The target was a DUF982 domain-containing protein from the Rhizobium/Agrobacterium group.

Target sequence: MTTSELKVAVRPLHVEIDGVGRYRQVFSVDDLAALLLGGGWPQSAKADPAFHRALATSLDAMELYIDPETAREAFVRAAHAAGMHVLPDDMAEMRKAG

Starting nanobody, numbered sequentially along the chain: EVQLVESGGGLVQAGGSLRLFCAASGFTFSNYAMAWLRQAPGKRREWVALITSDGDTYYADSVKDRFTISRDNAKNTVSLQMNSLKPEDTAIYFCARFEGGRPALWGQGTQVTVSS

The predicted pose of the binder on its target:
């Protein structure tokens, strides 16, 4: 049984949540949920079903009910729906644009 | 002293309803996301429902449309209305305060037992 003191790691990412070109690093499913529940997540984006999916999978992953990679994938989709880039996930697309 | 105290648990027949309450004290309740989690014998703890400081609600798939989380910031309480209860809902239910994206403070829990 996973306690609240244990953090479940995710494959690291940086999400563009602190302004254009300003990224915050994520190492755990706790970090994913903290960003989703935090004041920096755009309020209009919280209505998107991708947001709910990201939050639900992060909470399930904290207790090891699902693979943390599933939570990470859902988070990336929620970030994209909110208009945020994710590194390294978006690097190929960003190279094409620039 | 920061405390969360759950109440309202008990024995109920399948198909029945029950309302749980969580009384919070010792902190600025309205600033925190709050959740109900549960743990059945022999199983890992699982989240059930979450309510943000702004009042937005989220539910685990297993309880969606049967359970309703609510908060009363004036009374510092969180409630869980549980309808259409099933034997698999049998568990100890915990009220939790979220910090940094995870449940970080919990009460002692209240037992819910659903008999067939």
């Amino acid at each position: 049984m996973t306690t609240s003191e244990l953090k479940v790691a995710v494959r690291p990412l940086h999400v563009e949540i602190d302004g254009v070109g300003r990224y915050r690093q994520v190492f755990s499913v706790d970090d994913l949920a903290a960003l989703l529940l935090g004041g920096g997540w755009p309020q209009s984006a919280k209505a998107d079903p991708a947001f709910h999916r990201a939050l639900a999978t992060s909470l399930d992953a904290m207790e090891l009910y699902i693979d943390p990679e599933t939570a990470r994938e859902a988070f990336v989709r929620a970030a994209h729906a909110a208009g945020m880039h994710v590194l390294p996930d978006d690097m190929a697309e960003m190279r094409k644009a620039g | 002293e920061v405390q969360l105290v759950e109440s309202g648990g008990g024995l109920v027949q399948a198909g029945g309803s029950l309302r749980l309450f969580c009384a919070a004290s010792g902190f600025t309740f309205s600033n925190y996301a709050m959740a109900w989690l549960r743990q059945a014998p022999g199983k890992r703890r699982e989240w059930v429902a979450l309510i943000t400081s702004d009042g937005d609600t989220y539910y685990a798939d297993s309880v969606k449309d049967r359970f309703t989380i609510s908060r009363d910031n004036a009374k510092n309480t969180v409630s869980l209305q549980m309808n259409s209860l099933k034997p698999e809902d049998t568990a100890i239910y915990f009220c939790a305060r979220f910090e940094g994206g995870r449940p970080a403070l919990w009460g002692q829990g209240t037992q819910v037992t659903v008999s067939s």

All structures and binding outcomes described here were predicted computationally rather than measured.

## Variant 1: D54R

The starting nanobody served as the template, the best design so far. The swap D54R reversed the charge of a CDR2 residue that had no steady contact with the target. Once the binder acquired it, the complex was predicted to be far less stable. No reliable pose emerged, and the contacts did not explain so large a loss.

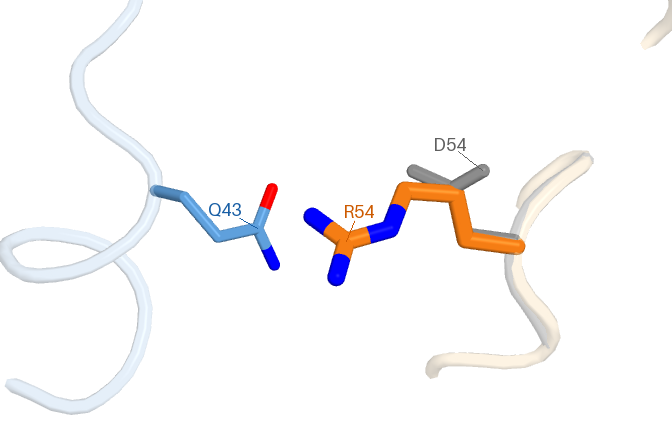
D54R overlaid on the template's pose near target Q43, with the old side chain gray, the new one orange and target residues blue. In every panel, a dashed line is a polar contact in that particular model; the text follows the consensus of the predictions, so the two can differ.

## Variant 2: G101T

G101T put a small, branched side chain into CDR3, where the glycine had grazed target D30, A33, A34, L59 and M62. With this swap, the modelled complex seemed much more loosely bound, and the binder's placement became uncertain. Glycine has no side chain and can adopt unusual backbone angles, so threonine may have crowded the target or strained the loop.

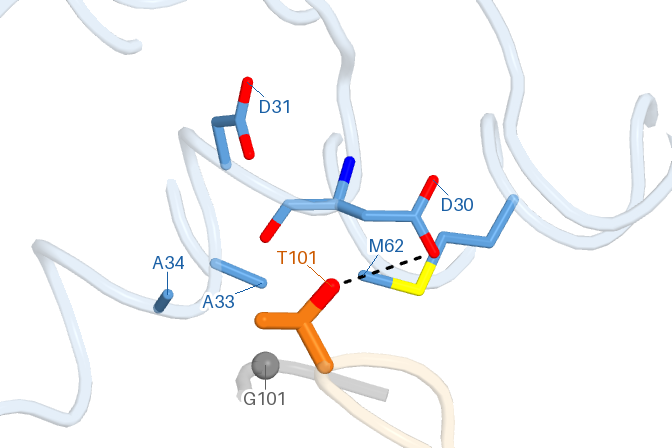
G101T beside target D30, D31, A33, A34 and M62.

## Variant 3: G101L

G101L offered a longer, hydrophobic side chain to the same patch of target that G101 had brushed. In the model, it rendered the binder far less sticky toward the target. There was no dependable pose. Leucine would ordinarily suit nonpolar neighbours, which suggested that space or loop shape mattered more here than chemistry.

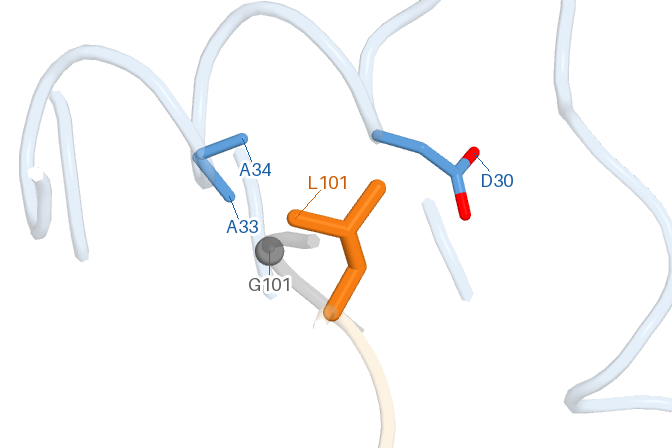
G101L beside target D30, A33 and A34.

## Variant 4: G100Y

G100Y placed an aromatic ring on the adjacent CDR3 glycine, which lightly touched target D30 and A34. The resulting complex was predicted to be less stable. Y100 made only the same faint contacts, while the binder's R102 stopped packing against target D30. The ring apparently added little and may have disturbed the loop around it.

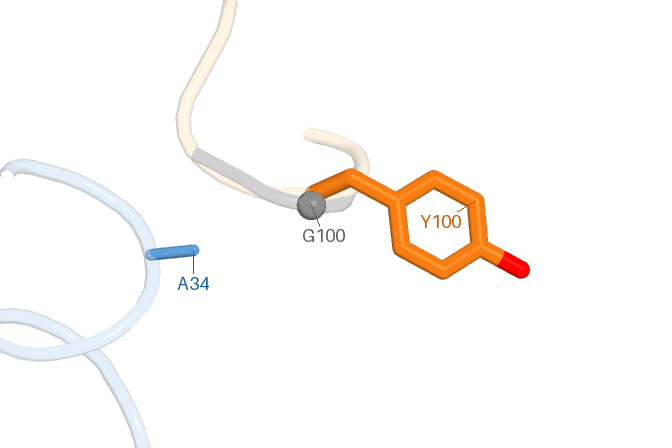
G100Y beside target A34.

## Variant 5: F98V

F98V shrank a CDR3 residue that packed against target L37 and L59. With valine, the predicted complex seemed far more loosely bound. The binder had no well-defined position on the target. Valine is hydrophobic but short, and it probably could not cover the two leucines as the phenyl ring had.

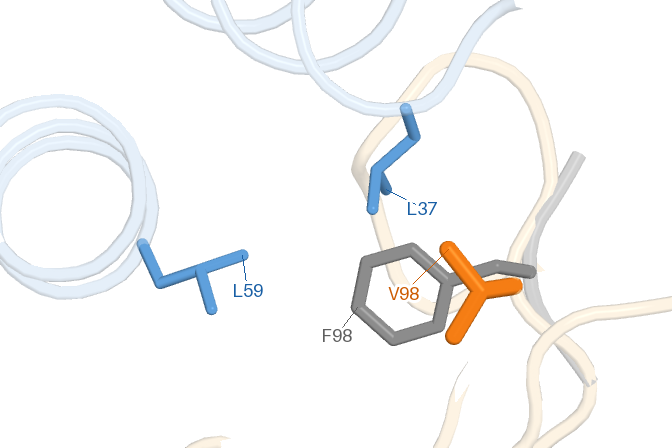
F98V overlaid on the template's pose, with target L37 and L59.

## Variant 6: P103S

P103S replaced a CDR3 proline that only skimmed target M62. The swap made the binder much less sticky in the prediction, leaving no trustworthy pose. So faint a contact hardly accounted for this. Proline restricts the backbone, and its main contribution may have been to hold CDR3 in shape.

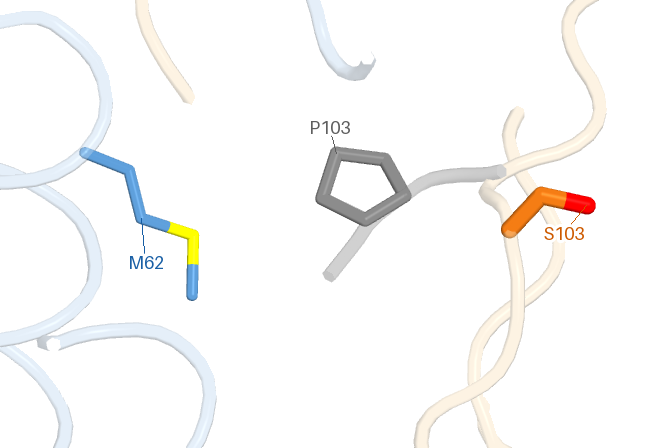
P103S overlaid on the template's pose, with target M62.

## Variant 7: L50E

L50E introduced a negative charge in CDR2, where the leucine rested against target L37. The complex carrying it was computed to be far less stable, and its arrangement was uncertain. Burying a carboxylate among leucines would strip away its water without supplying a polar partner, a likely reason for the loss.

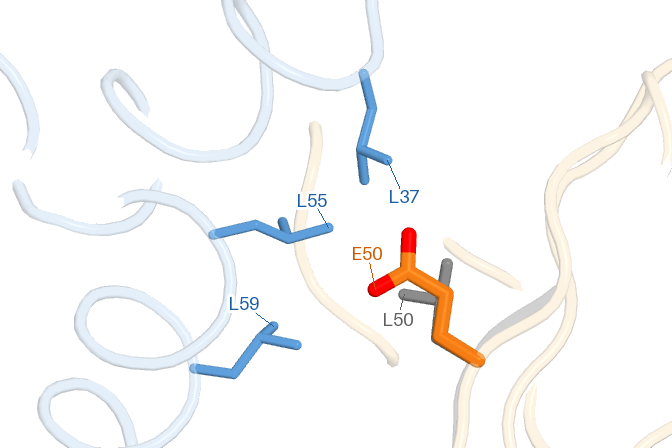
L50E overlaid on the template's pose, with target L37, L55 and L59.

## Variant 8: G101W

G101W put the largest side chain at the glycine that grazed target D30, A33, A34, L59 and M62. With tryptophan, the modelled complex seemed much more loosely bound and again lacked a reliable pose. Polar, aliphatic and aromatic replacements had now fared alike, pointing to a need for glycine itself.

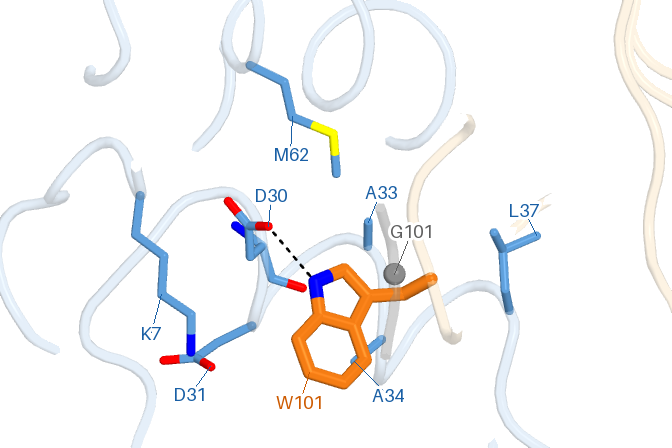
G101W among target K7, D30, D31, A33, A34, L37 and M62.

## Variant 9: Y59I and P103V

This variant combined Y59I in CDR2 with P103V in CDR3. The tyrosine had lightly touched target H52, and the proline target M62. Together, the swaps rendered the binder far less sticky in the model, with no convincing pose. Losing the proline's rigidity would fit the P103S result, but the effects of the two swaps could not be separated.

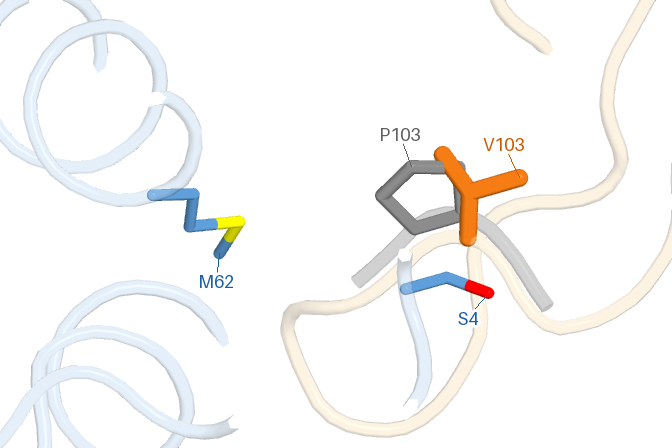
P103V overlaid on the template's pose, with target S4 and M62.

## Variant 10: F98R

F98R exchanged the ring lying against target L37 and L59 for a long, positively charged side chain. The complex was predicted to become far less stable, and the binder could not be placed with confidence. Arginine had the reach that valine lacked, but its charge probably suited the leucines poorly. The position appeared to need both bulk and nonpolar character.

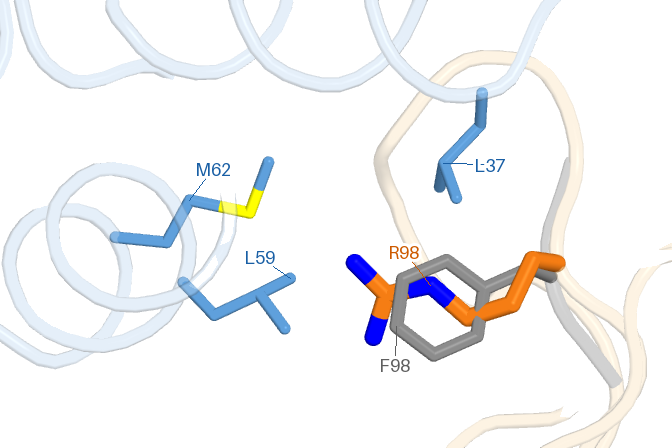
F98R beside target L37, L59 and M62.

## Variant 11: R102Y

R102Y replaced a well-connected CDR3 residue. The arginine formed a salt bridge with target D30, hydrogen-bonded to the backbone of target T3 and S4, and packed against S4, D30 and M62. With tyrosine, the predicted complex seemed about as tightly bound as before. Y102 lay against target T3, S4 and D30, and this packing may have offset the lost polar bonds. The template kept its arginine.

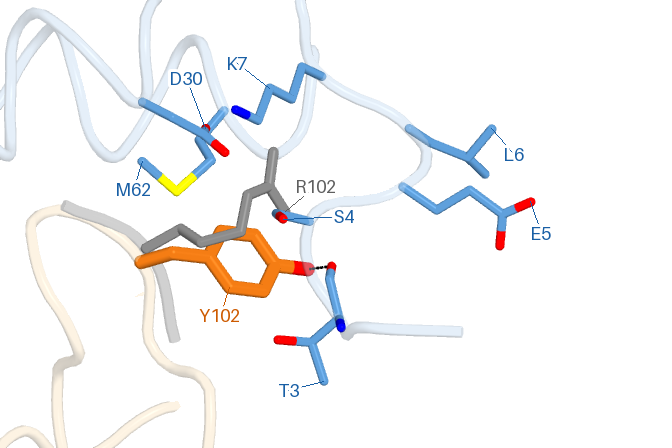
R102Y among target T3, S4, E5, L6, K7, D30 and M62.

## Variant 12: T52F and G100H

T52F and G100H added rings to CDR2 and CDR3. The threonine had just reached target L37, and the glycine target D30 and A34. In the model, the pair made the binder much less sticky toward the target, and no reliable pose remained. Either ring might have crowded the interface, so neither could be singled out.

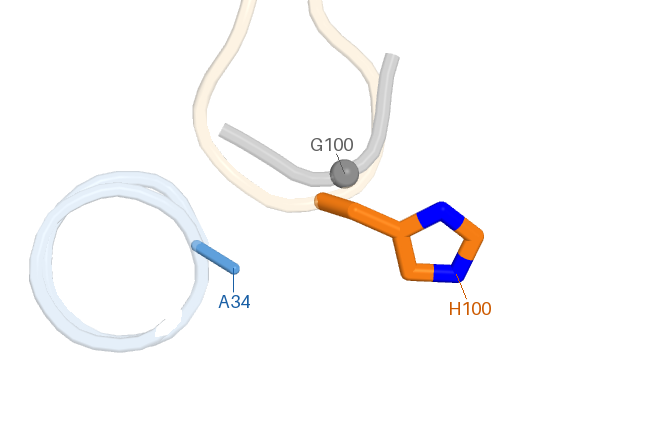
G100H beside target A34.

## Variant 13: G100V

G100V placed a compact hydrophobic group where the glycine brushed target D30 and A34. With the binder so changed, the complex was predicted to be far less stable, with an uncertain pose. Since valine fared worse than the larger tyrosine, size alone was no explanation. Its branching next to the backbone may have opposed the bend of the loop.

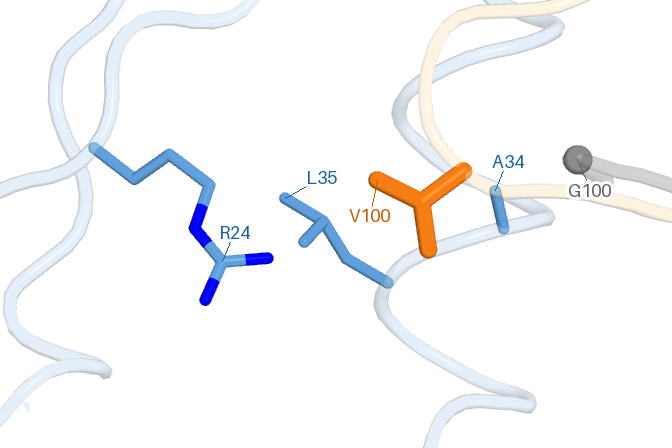
G100V near target R24, A34 and L35.

## Variant 14: G100N

G100N gave the same glycine, with its faint contacts to target D30 and A34, a small polar amide. With asparagine, the modelled complex seemed more tightly bound, and this variant became the template.

N100 still only grazed those two residues, and the binder's framework R45 lost a backbone hydrogen bond to target Y65, so the contacts did not explain the gain. Asparagine readily adopts backbone angles otherwise typical of glycine, and it may have steadied a turn that suited tyrosine and valine less well.

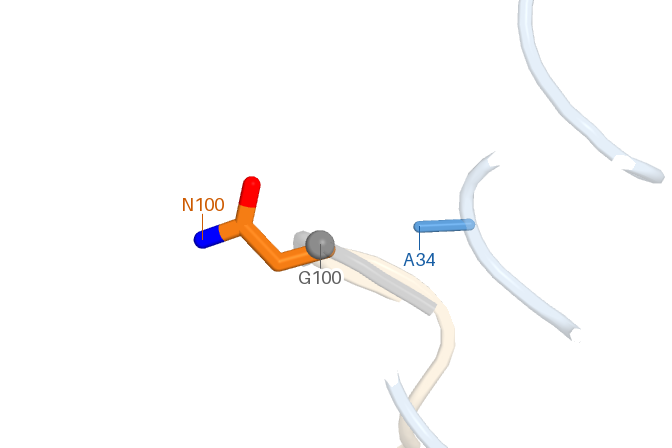
G100N beside target A34.

## Variant 15: R102L

R102L was made on the new template, where the arginine packed against target T3, D30 and M62 and kept its salt bridge to D30. The swap rendered the binder far less sticky in the prediction, and no dependable pose was found. Tyrosine had managed without the charge, so the missing salt bridge was unlikely to be the whole reason. Leucine may have been too short and too nonpolar for this partly polar surface.

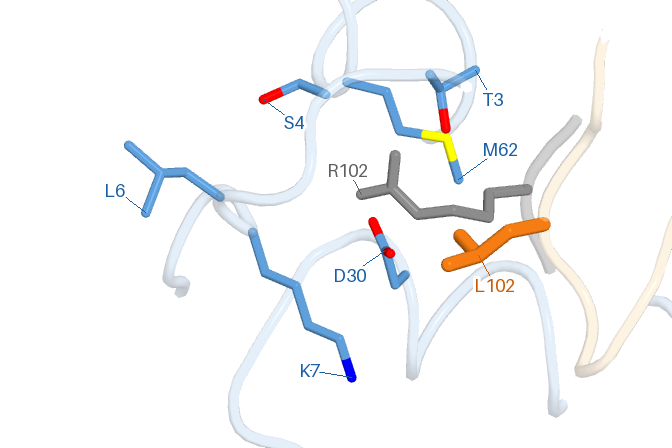
R102L overlaid on the template's pose, with target T3, S4, L6, K7, D30 and M62.

## Variant 16: L50I and D54E

L50I and D54E were conservative swaps in CDR2. In the template, L50 packed against target L37, and D54 lightly touched target Q43. Once the binder acquired both, the complex was predicted to be more stable, and both were carried into the next template.

I50 packed against target L55 and L59 instead of L37, while E54 had no steady contact. Elsewhere, the binder's R45 gained packing against target E63 and recovered its backbone hydrogen bond to Y65, and the binder's R102 bonded to the backbone of target L6. A better hydrophobic fit at position 50 was plausible, but neither swap was tested alone.

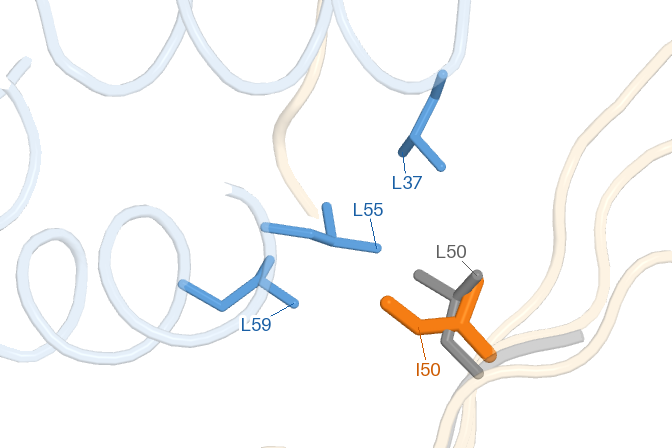
L50I beside target L37, L55 and L59.

## Variant 17: A104Y

A104Y enlarged a CDR3 alanine that skimmed target T3. With tyrosine, the predicted complex seemed more tightly bound, and the swap joined the template.

Y104 itself had no lasting contact with the target. The binder's R102 gained packing against target D30, while its W106 lost packing against target T3. Any benefit was therefore probably indirect, perhaps through support of the CDR3 loop.

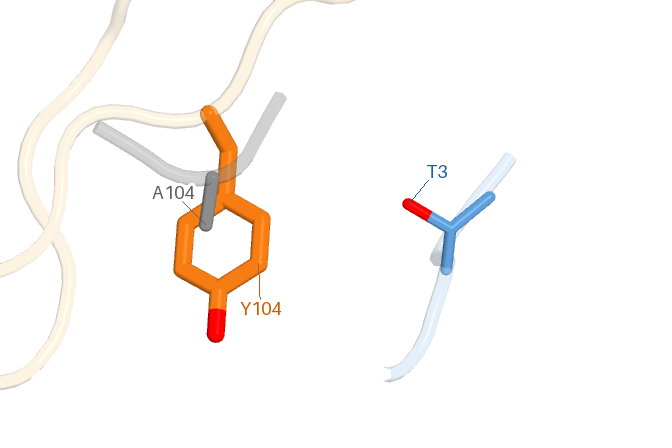
A104Y near target T3.

## Variant 18: G101L

G101L was tried again on the updated template, where the glycine still grazed target D30, A33, A34, L59 and M62. In the model, it made the binder far less sticky, with no reliable pose. The intervening swaps had apparently not eased the constraint on this position, and the template kept G101.

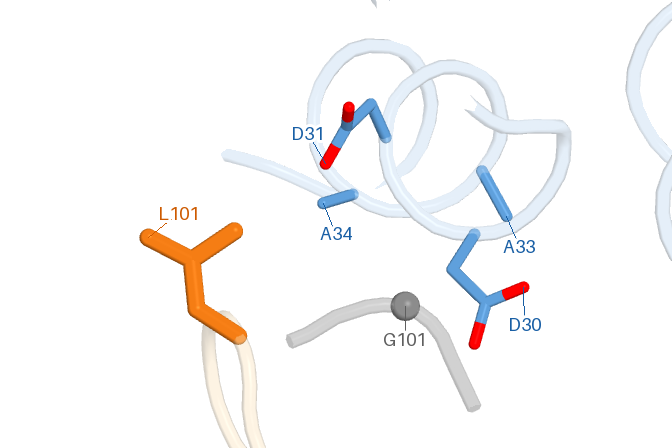
G101L overlaid on the template's pose, with target D30, D31, A33 and A34.

## The resulting design

The best design overall was variant 17, carrying L50I, D54E, G100N and A104Y. It was predicted to bind far better than the starting nanobody, and its interface was modelled with confidence.

Final sequence: EVQLVESGGGLVQAGGSLRLFCAASGFTFSNYAMAWLRQAPGKRREWVAIITSEGDTYYADSVKDRFTISRDNAKNTVSLQMNSLKPEDTAIYFCARFENGRPYLWGQGTQVTVSS

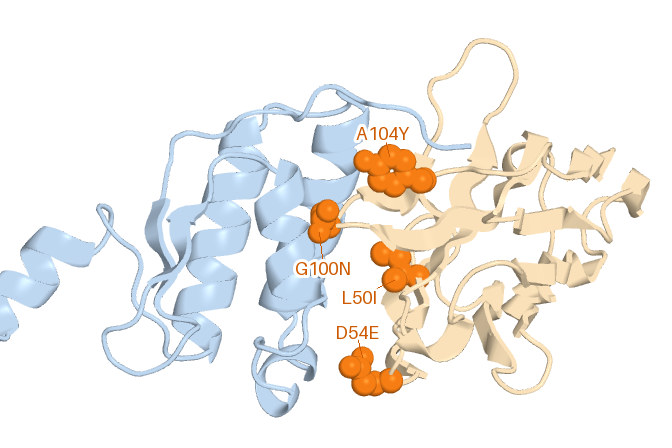
The whole final complex, with the target pale blue, the binder pale orange and the side chains that differ from the start as orange spheres.

## What the target wanted from a binder

The predictions favored hydrophobic cover for the target's helical surface. The binder's F98 lay against target L37 and L59, and its I50 against L55 and L59. Position 98 appeared to need a large nonpolar side chain and position 50 an aliphatic one, with charge disfavored at both. The binder's W47 packed against target A56 and L59, and its Y58 against F51, H52 and L55, though neither was varied.

Polar contacts bordered this patch. The binder's R102 formed a salt bridge with target D30, and tyrosine was a workable alternative where leucine was not. The binder's R45 paired with target E5 and E63, while its R44, R45 and E46 held target Y65 through packing or backbone bonds. Hydrogen bonds also ran from binder W47 to target D60, binder D56 to target Q43, and the backbone of binder Y59 to target H52. These framework and CDR2 bonds were not tested individually.

Residues with little direct contact mattered too, probably by shaping the binder's loops. The predictions favored asparagine at 100, glycine at 101, proline at 103, tyrosine at 104 and an acidic residue at 54. They argued against adding a side chain at 101, placing valine or tyrosine at 100, giving up the proline, or putting arginine at 54.